Researcher: The target is a DUF3168 domain-containing protein from Corynebacterium: MIVPPSAQLVAVQALSQALSPVLVSTKIPTQNRPAEHIVVSRIGSSSPEFGTSMPRFLIEVYGATELATERLAEKVQQVWLELRTHGVNFTTSDFNLQPFEAPDTSHVRYQFTGGLQIIL

The starting nanobody is: QVQLQESGGGLVQPGGSLTLSCAASGYTSIAIQIGWFRQAPGKENEGVAAINVGNGITTYADSVKGRFTISRDNAKDTVYLRMNSLKPEDTAIYYCASLWFTRGSYEVTDYWGQGTQVTVSS

Folding the sequences together gives this model.
């Protein structure tokens, strides 16, 4: 039996390709943290059902200034909604692009949530 | 674990060329993307160029487009950055960075080399 691809891997690969060379990861970098970067984390149930579930993700967009980060976040959300890569059937977004206070003071954070259905 | 080693930095005159290399080692993880970042004195770390391991698609920052070329040696896990038409503003520490997927934890983690200095001056 073929092991299905990880939805998190698919999401990060798709965003990385579309937004490169902006760094896309699943955790905040602990060294050499770029001025702009994106963190993708799985939210909701950790029990992905093969072939029928739509995993959901929190997409955090980090940047150096409020205005630049808001504009980057808008671009990221547009890229997310328009993803057309192998392995992605379609995406959804909650359309709640919101500023959030970052865990540290060196970056501004915006975030949204979205779903991604993979092709099995 | 994943380790990255850069080489090829040095001093070069404006208009010159230089090629950086990055050798990656490690296993049990899936490389997604390998690329180059740079940090000039007093400035923030920025992405320069990247190559997607799965499909070979390359991307570049606007500031280097047309001057820099990233490539990958399929026989080895080695990525190159050919830098042509170098300018003083390209002076920076260049870091190789890669994204790796770890099956056990479902994490995509960034790994970094120690950096190599490129200095463009007459």
């Amino acid at each position: 039996m073929i092991v299905p691809p990880s939805a998190q891997l698919v999401a990060v690969q798709a965003l990385s390709q579309a937004l490169s060379p902006v760094l896309v990861s699943t955790k905040i970098p602990t060294q050499n943290r770029p001025a702009e970067h994106i963190v993708v984390s799985r939210i909701g149930s950790s029990s992905p059902e093969f072939g029928t579930s739509m995993p959901r993700f929190l997409i955090e967009v980090y940047g150096a200034t409020e205005l630049a980060t808001e504009r980057l976040a808008e671009k990221v959300q547009q890229v997310w909604l328009e993803l057309r890569t192998h392995g992605v059937n379609f995406t959804t977004s909650d359309f709640n692009l919101q500023p959030f206070e970052a865990p540290d003071t060196s970056h501004v954070r915006y975030q949204f949530t979205g779903g991604l259905q993979i092709i099995l | 674990q994943v380790q990255l080693q850069e080489s090829g930095g040095g001093l070069v005159q404006p208009g010159g060329s230089l090629t950086l290399s990055c050798a990656a080692s490690g296993y049990t993880s899936i490389a997604i993307q390998i690329g180059w970042f740079r940090q000039a004195p007093g400035k923030e770390n920025e992405g320069v160029a990247a190559i997607n391991v799965g499909n070979g698609i390359t991307t570049y920052a606007d500031s280097v487009k047309g001057r820099f070329t990233i490539s990958r040696d399929n026989a080895k896990d080695t990525v190159y950055l050919r830098m042509n038409s170098l300018k003083p503003e390209d002076t920076a520490i260049y870091y190789c960075a890669s994204l790796w997927f770890t099956r056990g934890s479902y994490e995509v983690t960034d790994y970094w080399g120690q950096g190599t200095q490129v200095t463009v001056s007459s």

Modeller: All the structures and outcomes here are computed predictions, with no experimental check.

Researcher: The first candidate is E107D in CDR3, numbering sequentially along each chain. What happens?

Modeller: Predicted affinity stays about the same. The binder's glutamate lies against target K27 and forms a salt bridge with it. Aspartate, one carbon shorter, loses the packing but keeps the charge pairing, which appears to be enough. The substitution is not kept.

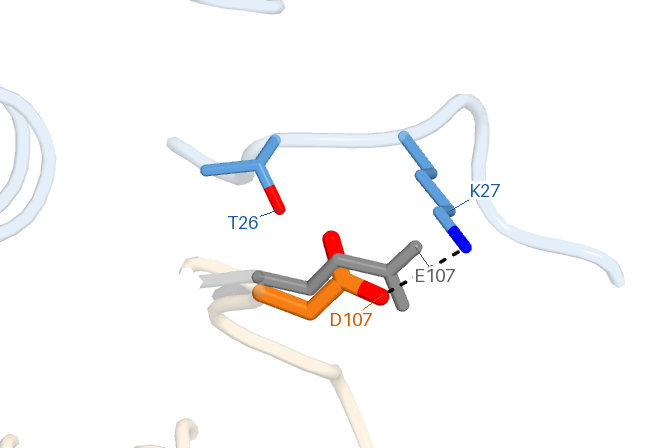
E107D beside target T26 and K27, with the old side chain gray, the new one orange and target residues blue. Here and below, any dashes link polar atoms that lie close in one sampled model; only those that persist from model to model count as bonds in the text.

Researcher: What about L99G, also in CDR3?

Modeller: Predicted affinity falls sharply. Leucine rests against target L23 and V24, and with glycine the nanobody has no reliable placement. Removing the side chain probably leaves that hydrophobic patch uncovered and may loosen the loop. L99 stays.

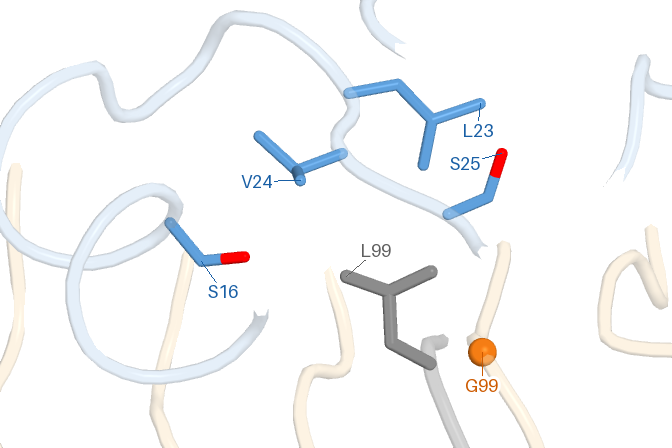
L99G with target S16, L23, V24 and S25.

Researcher: And L99F, an aromatic ring at the same position?

Modeller: That also brings a large fall in predicted affinity. Phenylalanine is hydrophobic like leucine, but the binding arrangement becomes uncertain. The space by target L23 and V24 may suit a branched side chain better than a broad, rigid ring. The starting design stands.

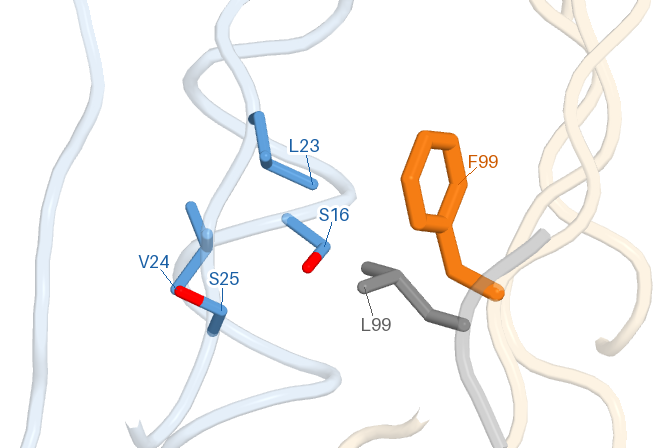
L99F with target S16, L23, V24 and S25.

Researcher: How does Q33G in CDR1 fare?

Modeller: Predicted affinity falls a long way. The binder's glutamine hydrogen-bonds to target S20, and glycine has no side chain to do so. The lost bond or the added flexibility could be responsible, though there is no dependable structure to settle it. Q33 is retained.

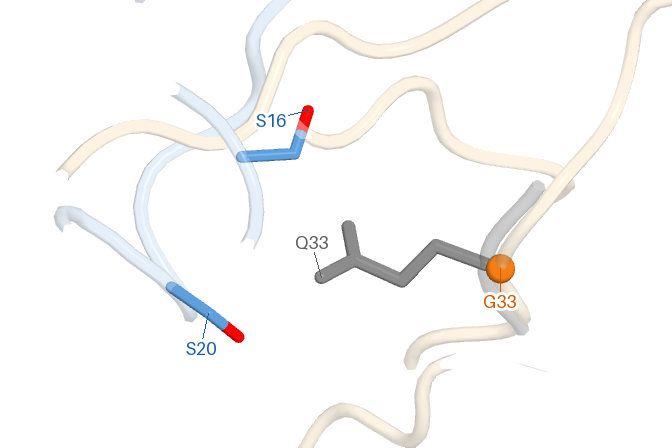
Q33G overlaid on the earlier design's pose, near target S16 and S20.

Researcher: What if Q33E is combined with L99M, F101R and V108P in CDR3?

Modeller: The fall in predicted affinity is large, and the nanobody cannot be placed with confidence. Besides altering the partners of target S20, L23 and V24, this puts a charge where binder F101 meets target S6 and L9. Binder V108 touches target V12 and pairs its backbone with target T26, which proline could disturb because it lacks an amide hydrogen. No single substitution can be blamed, and none is kept.

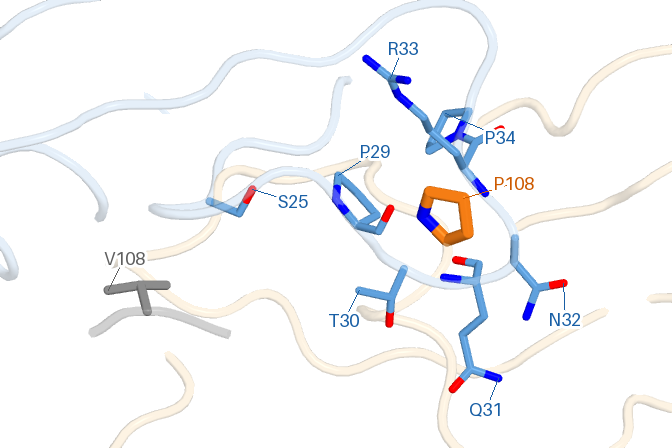
V108P overlaid on the earlier design's pose, with target S25 and P29 through P34.

Researcher: What does T59Y do in CDR2?

Modeller: Predicted affinity falls steeply. Threonine sits against target S20 and hydrogen-bonds to it. Tyrosine also has a hydroxyl, but holds it much farther out on a bulky ring, which probably does not fit so close a contact. No trustworthy pose emerges, and T59 stays.

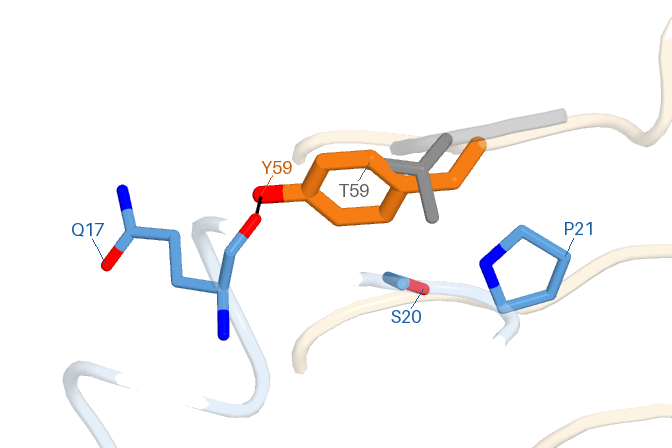
T59Y with target Q17, S20 and P21.

Researcher: And G54R, in the same loop?

Modeller: Predicted affinity rises. Glycine makes no consistent contact, whereas arginine reaches Q13 on the target's helix and hydrogen-bonds to it. A long hydrogen-bond donor suits that glutamine's amide, so the added link plausibly explains the gain. This becomes the best design so far.

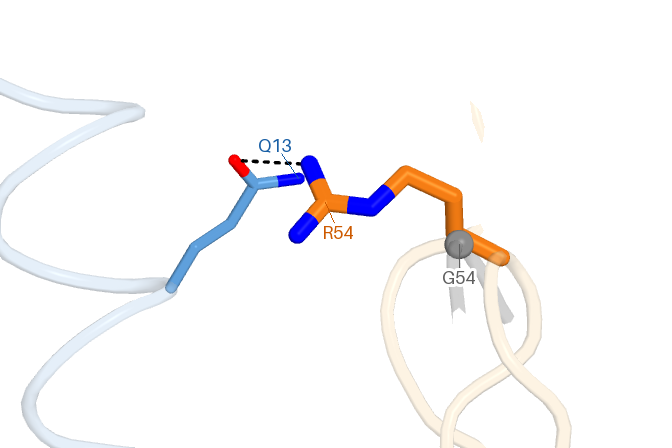
G54R with target Q13.

Researcher: With R54 in place, what comes of L99F, F101W, V108I and T109K together in CDR3?

Modeller: Predicted affinity falls heavily, leaving no reliable pose. The side chains facing target L9, V12, L23 and V24 all grow, and a lysine replaces a threonine that has no regular partner. Crowding is a reasonable guess. L99F was damaging alone and might suffice, but the other effects cannot be separated. The set is dropped.

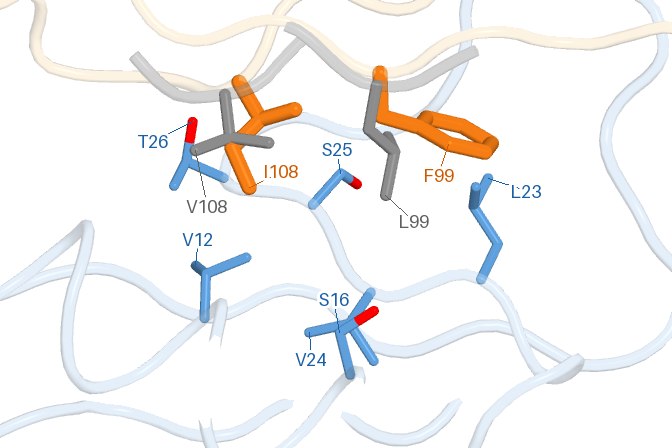
V108I and L99F overlaid on the earlier design's pose, with target V12, S16 and L23 through T26.

Researcher: How about F101Y alone?

Modeller: There is little change in predicted affinity. Tyrosine still lies against target L9, though the contact with target S6 goes. A ring against that leucine seems to do the job, and the hydroxyl adds no evident benefit. The binder keeps F101.

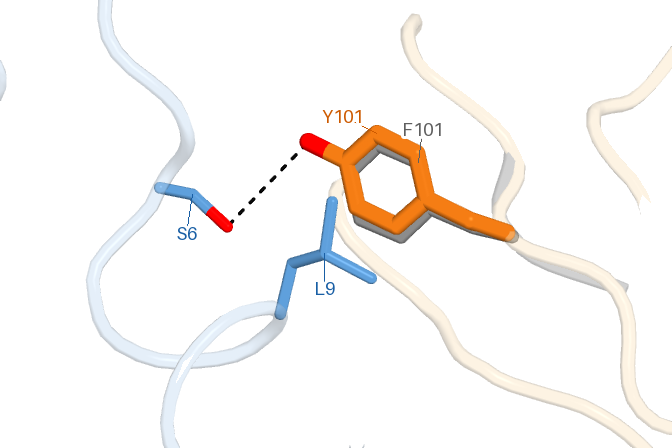
F101Y with target S6 and L9.

Researcher: What does L99F do by itself, now that the binder has R54?

Modeller: Once more, predicted affinity falls far, and the placement is uncertain. The extra bond to target Q13 evidently cannot make up for replacing the leucine beside target L23 and V24. L99 stays.

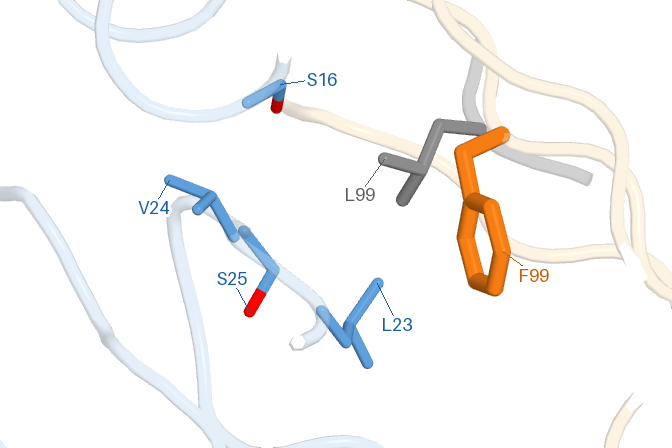
L99F beside target S16 and L23 through S25.

Researcher: And L99R?

Modeller: It gives a large fall in predicted affinity, with no convincing pose. Arginine would bring a charge to the hydrophobic patch at target L23 and V24. Since glycine and phenylalanine also fare badly, the position probably depends on leucine's size and shape as well as its nonpolar character. Leucine is retained.

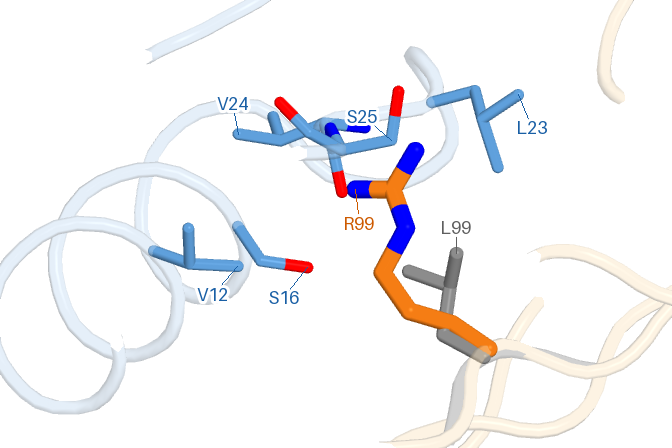
L99R overlaid on the earlier design's pose, with target V12, S16 and L23 through S25.

Researcher: What happens with F101H?

Modeller: Predicted affinity holds roughly level. Histidine's smaller, more polar ring still meets target L9 but no longer target S6, and binder I32 loses its own contact with that leucine. The position appears to tolerate different rings, but with no gain, F101 remains.

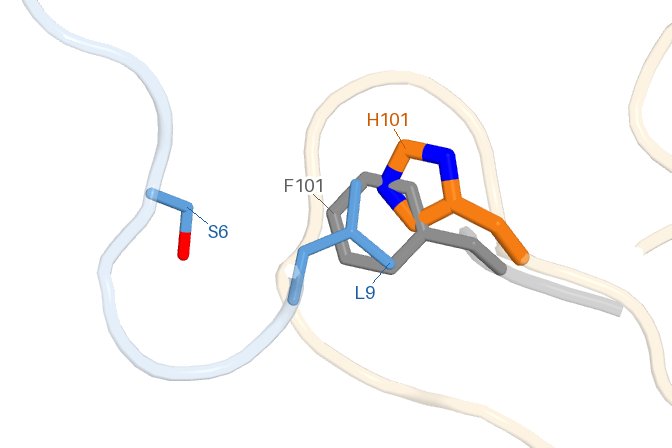
F101H with target S6 and L9.

Researcher: Farther along CDR3, what about Y106E?

Modeller: This candidate raises predicted affinity. Tyrosine leans on target S6 and P48. Glutamate gives up that packing and hydrogen-bonds to S6, while the backbone hydrogen bond to target Q8 persists. A carboxylate is a good acceptor for a serine hydroxyl, so it may suit this spot better than a ring. E106 joins R54 in the best design so far.

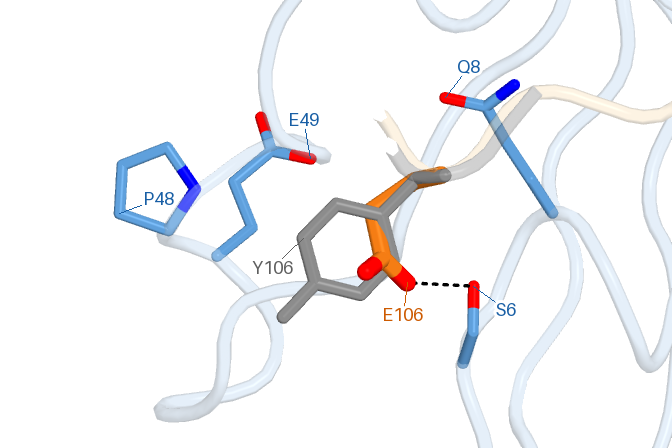
Y106E with target S6, Q8, P48 and E49.

Researcher: How does Q33R fare alongside R103L, E106K and D110E in CDR3?

Modeller: Predicted affinity falls sharply. Binder Q33 only grazes target S16 and S20 at this stage, while arginine hydrogen-bonds to both and to the backbone of target P21 and V22. However, binder K106 lacks the bond to target S6, L103 loses a faint contact with target V3 and P4, and framework W112 comes off target P34. Binder E110 keeps the contacts with target L23 and P29.

The charge reversal at 106 may contribute, but the contacts do not clearly explain so large a fall. New hydrogen bonds are no guarantee of a better design, and none of these substitutions is kept.

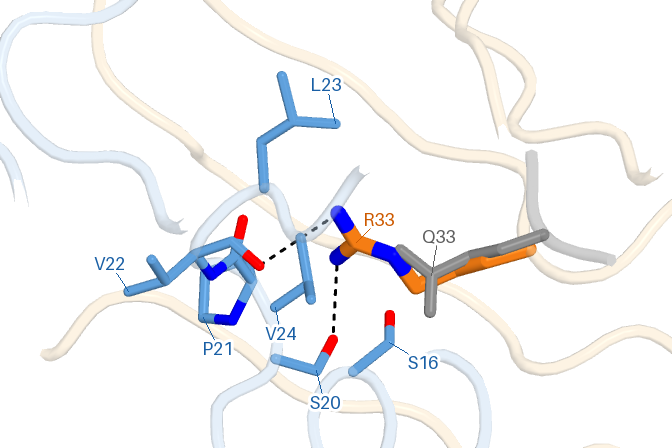
Q33R with target S16 and S20 through V24.

Researcher: What about V53A in CDR2 with E107D, V108A and D110P in CDR3?

Modeller: Predicted affinity rises. Binder position 53 has no lasting contact either way. D107 forms a salt bridge with target K27, where E107 in the preceding design only rests against it. Binder A108 keeps the contact with target V12 and the hydrogen bonds to target T26, which use the binder's backbone and so need no large side chain. P110 stays against target L23 but leaves target P29.

Elsewhere, binder I32 gains target V12 and binder F101 gains target Q8, while binder L99, E106 and W112 lose their links to target V24, Q8 and P34, respectively. Proline may stiffen the loop and suit the neighbouring leucine better than a charge does, but the credit belongs to the group. All four enter the best design so far.

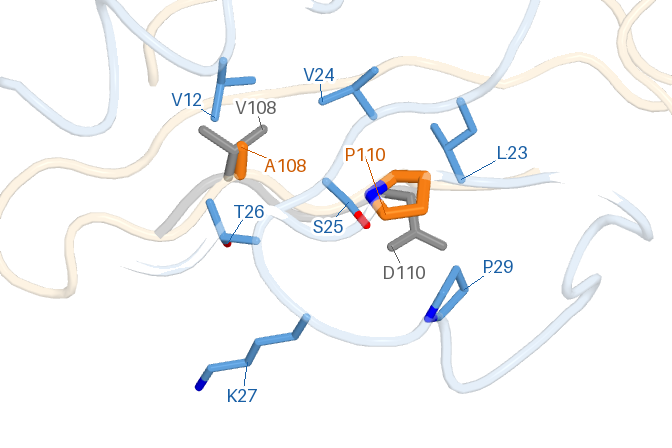
V108A and D110P with target V12, L23 through K27, and P29.

Researcher: What does G104R in CDR3 do?

Modeller: Predicted affinity is essentially unchanged. Neither residue engages the target consistently. Binder E106 regains its backbone bond to target Q8, and D107 loses its packing against target K27. The arginine seems to have no partner within reach, so G104 stays.

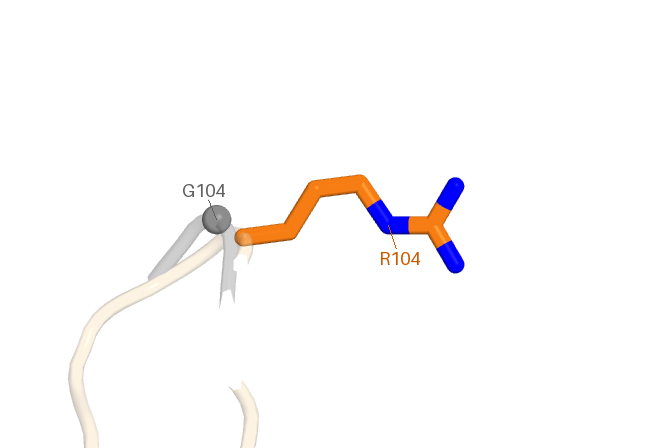
G104R, with no target residue close enough to be drawn.

Researcher: And T109L, in the same loop?

Modeller: Predicted affinity hardly moves. Threonine has no regular contact, and leucine only brushes target T26 and K27, probably burying too little surface to matter. Binder E106 again recovers its backbone bond to target Q8 without evident benefit. T109 is retained.

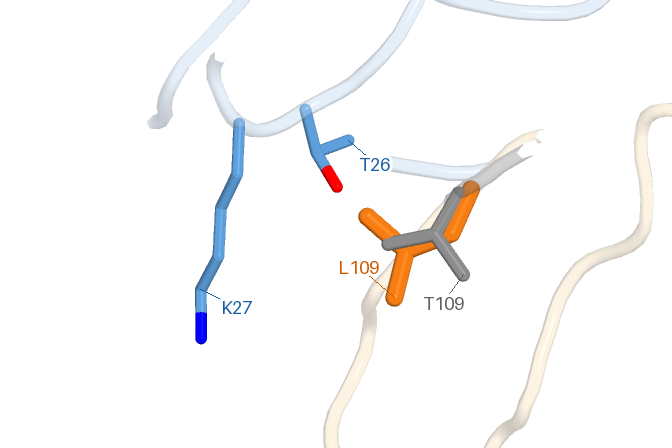
T109L with target T26 and K27.

Researcher: Which design is best overall?

Modeller: The one carrying V53A, G54R, Y106E, E107D, V108A and D110P. Its predicted affinity is far above the starting design's, and its interface is modelled with confidence. Its sequence is: QVQLQESGGGLVQPGGSLTLSCAASGYTSIAIQIGWFRQAPGKENEGVAAINARNGITTYADSVKGRFTISRDNAKDTVYLRMNSLKPEDTAIYYCASLWFTRGSEDATPYWGQGTQVTVSS

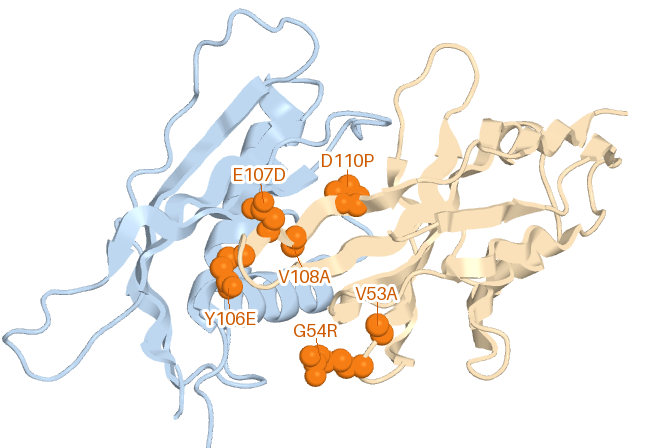
The whole final complex, with the target pale blue, the binder pale orange and side chains that differ from the start as orange spheres.

Researcher: What does this target want from a binder?

Modeller: The predictions favor nonpolar cover for the target's helix at L9 and V12, supplied by binder I30, I32, a ring at 101 and a small residue at 108. They also favor well-placed polar partners: binder Q33 and T59 for target S20, N55 for target Q17, E106 for target S6, and an acidic residue at 107 for target K27. The backbone at binder 108 pairs with target T26. Arginine at binder 54 helps when introduced, although its bond to target Q13 is not among the final design's contacts.

The framework takes part too. Binder F37 joins the loop's P110 against target L23, while binder E44, N45, Y95 and W112 meet the target loop from Q31 to A35.

Leucine is favored at binder 99, even though it is not a prominent contact in the final design, because every replacement tried sharply lowers predicted affinity. The predictions also argue against glycine at binder 33 and tyrosine at 59. Proline at 108, arginine at 101 and lysine at 106 are suspect, but appear only in combinations. Larger side chains at 104 and 109, which scarcely reach the target, bring no predicted gain.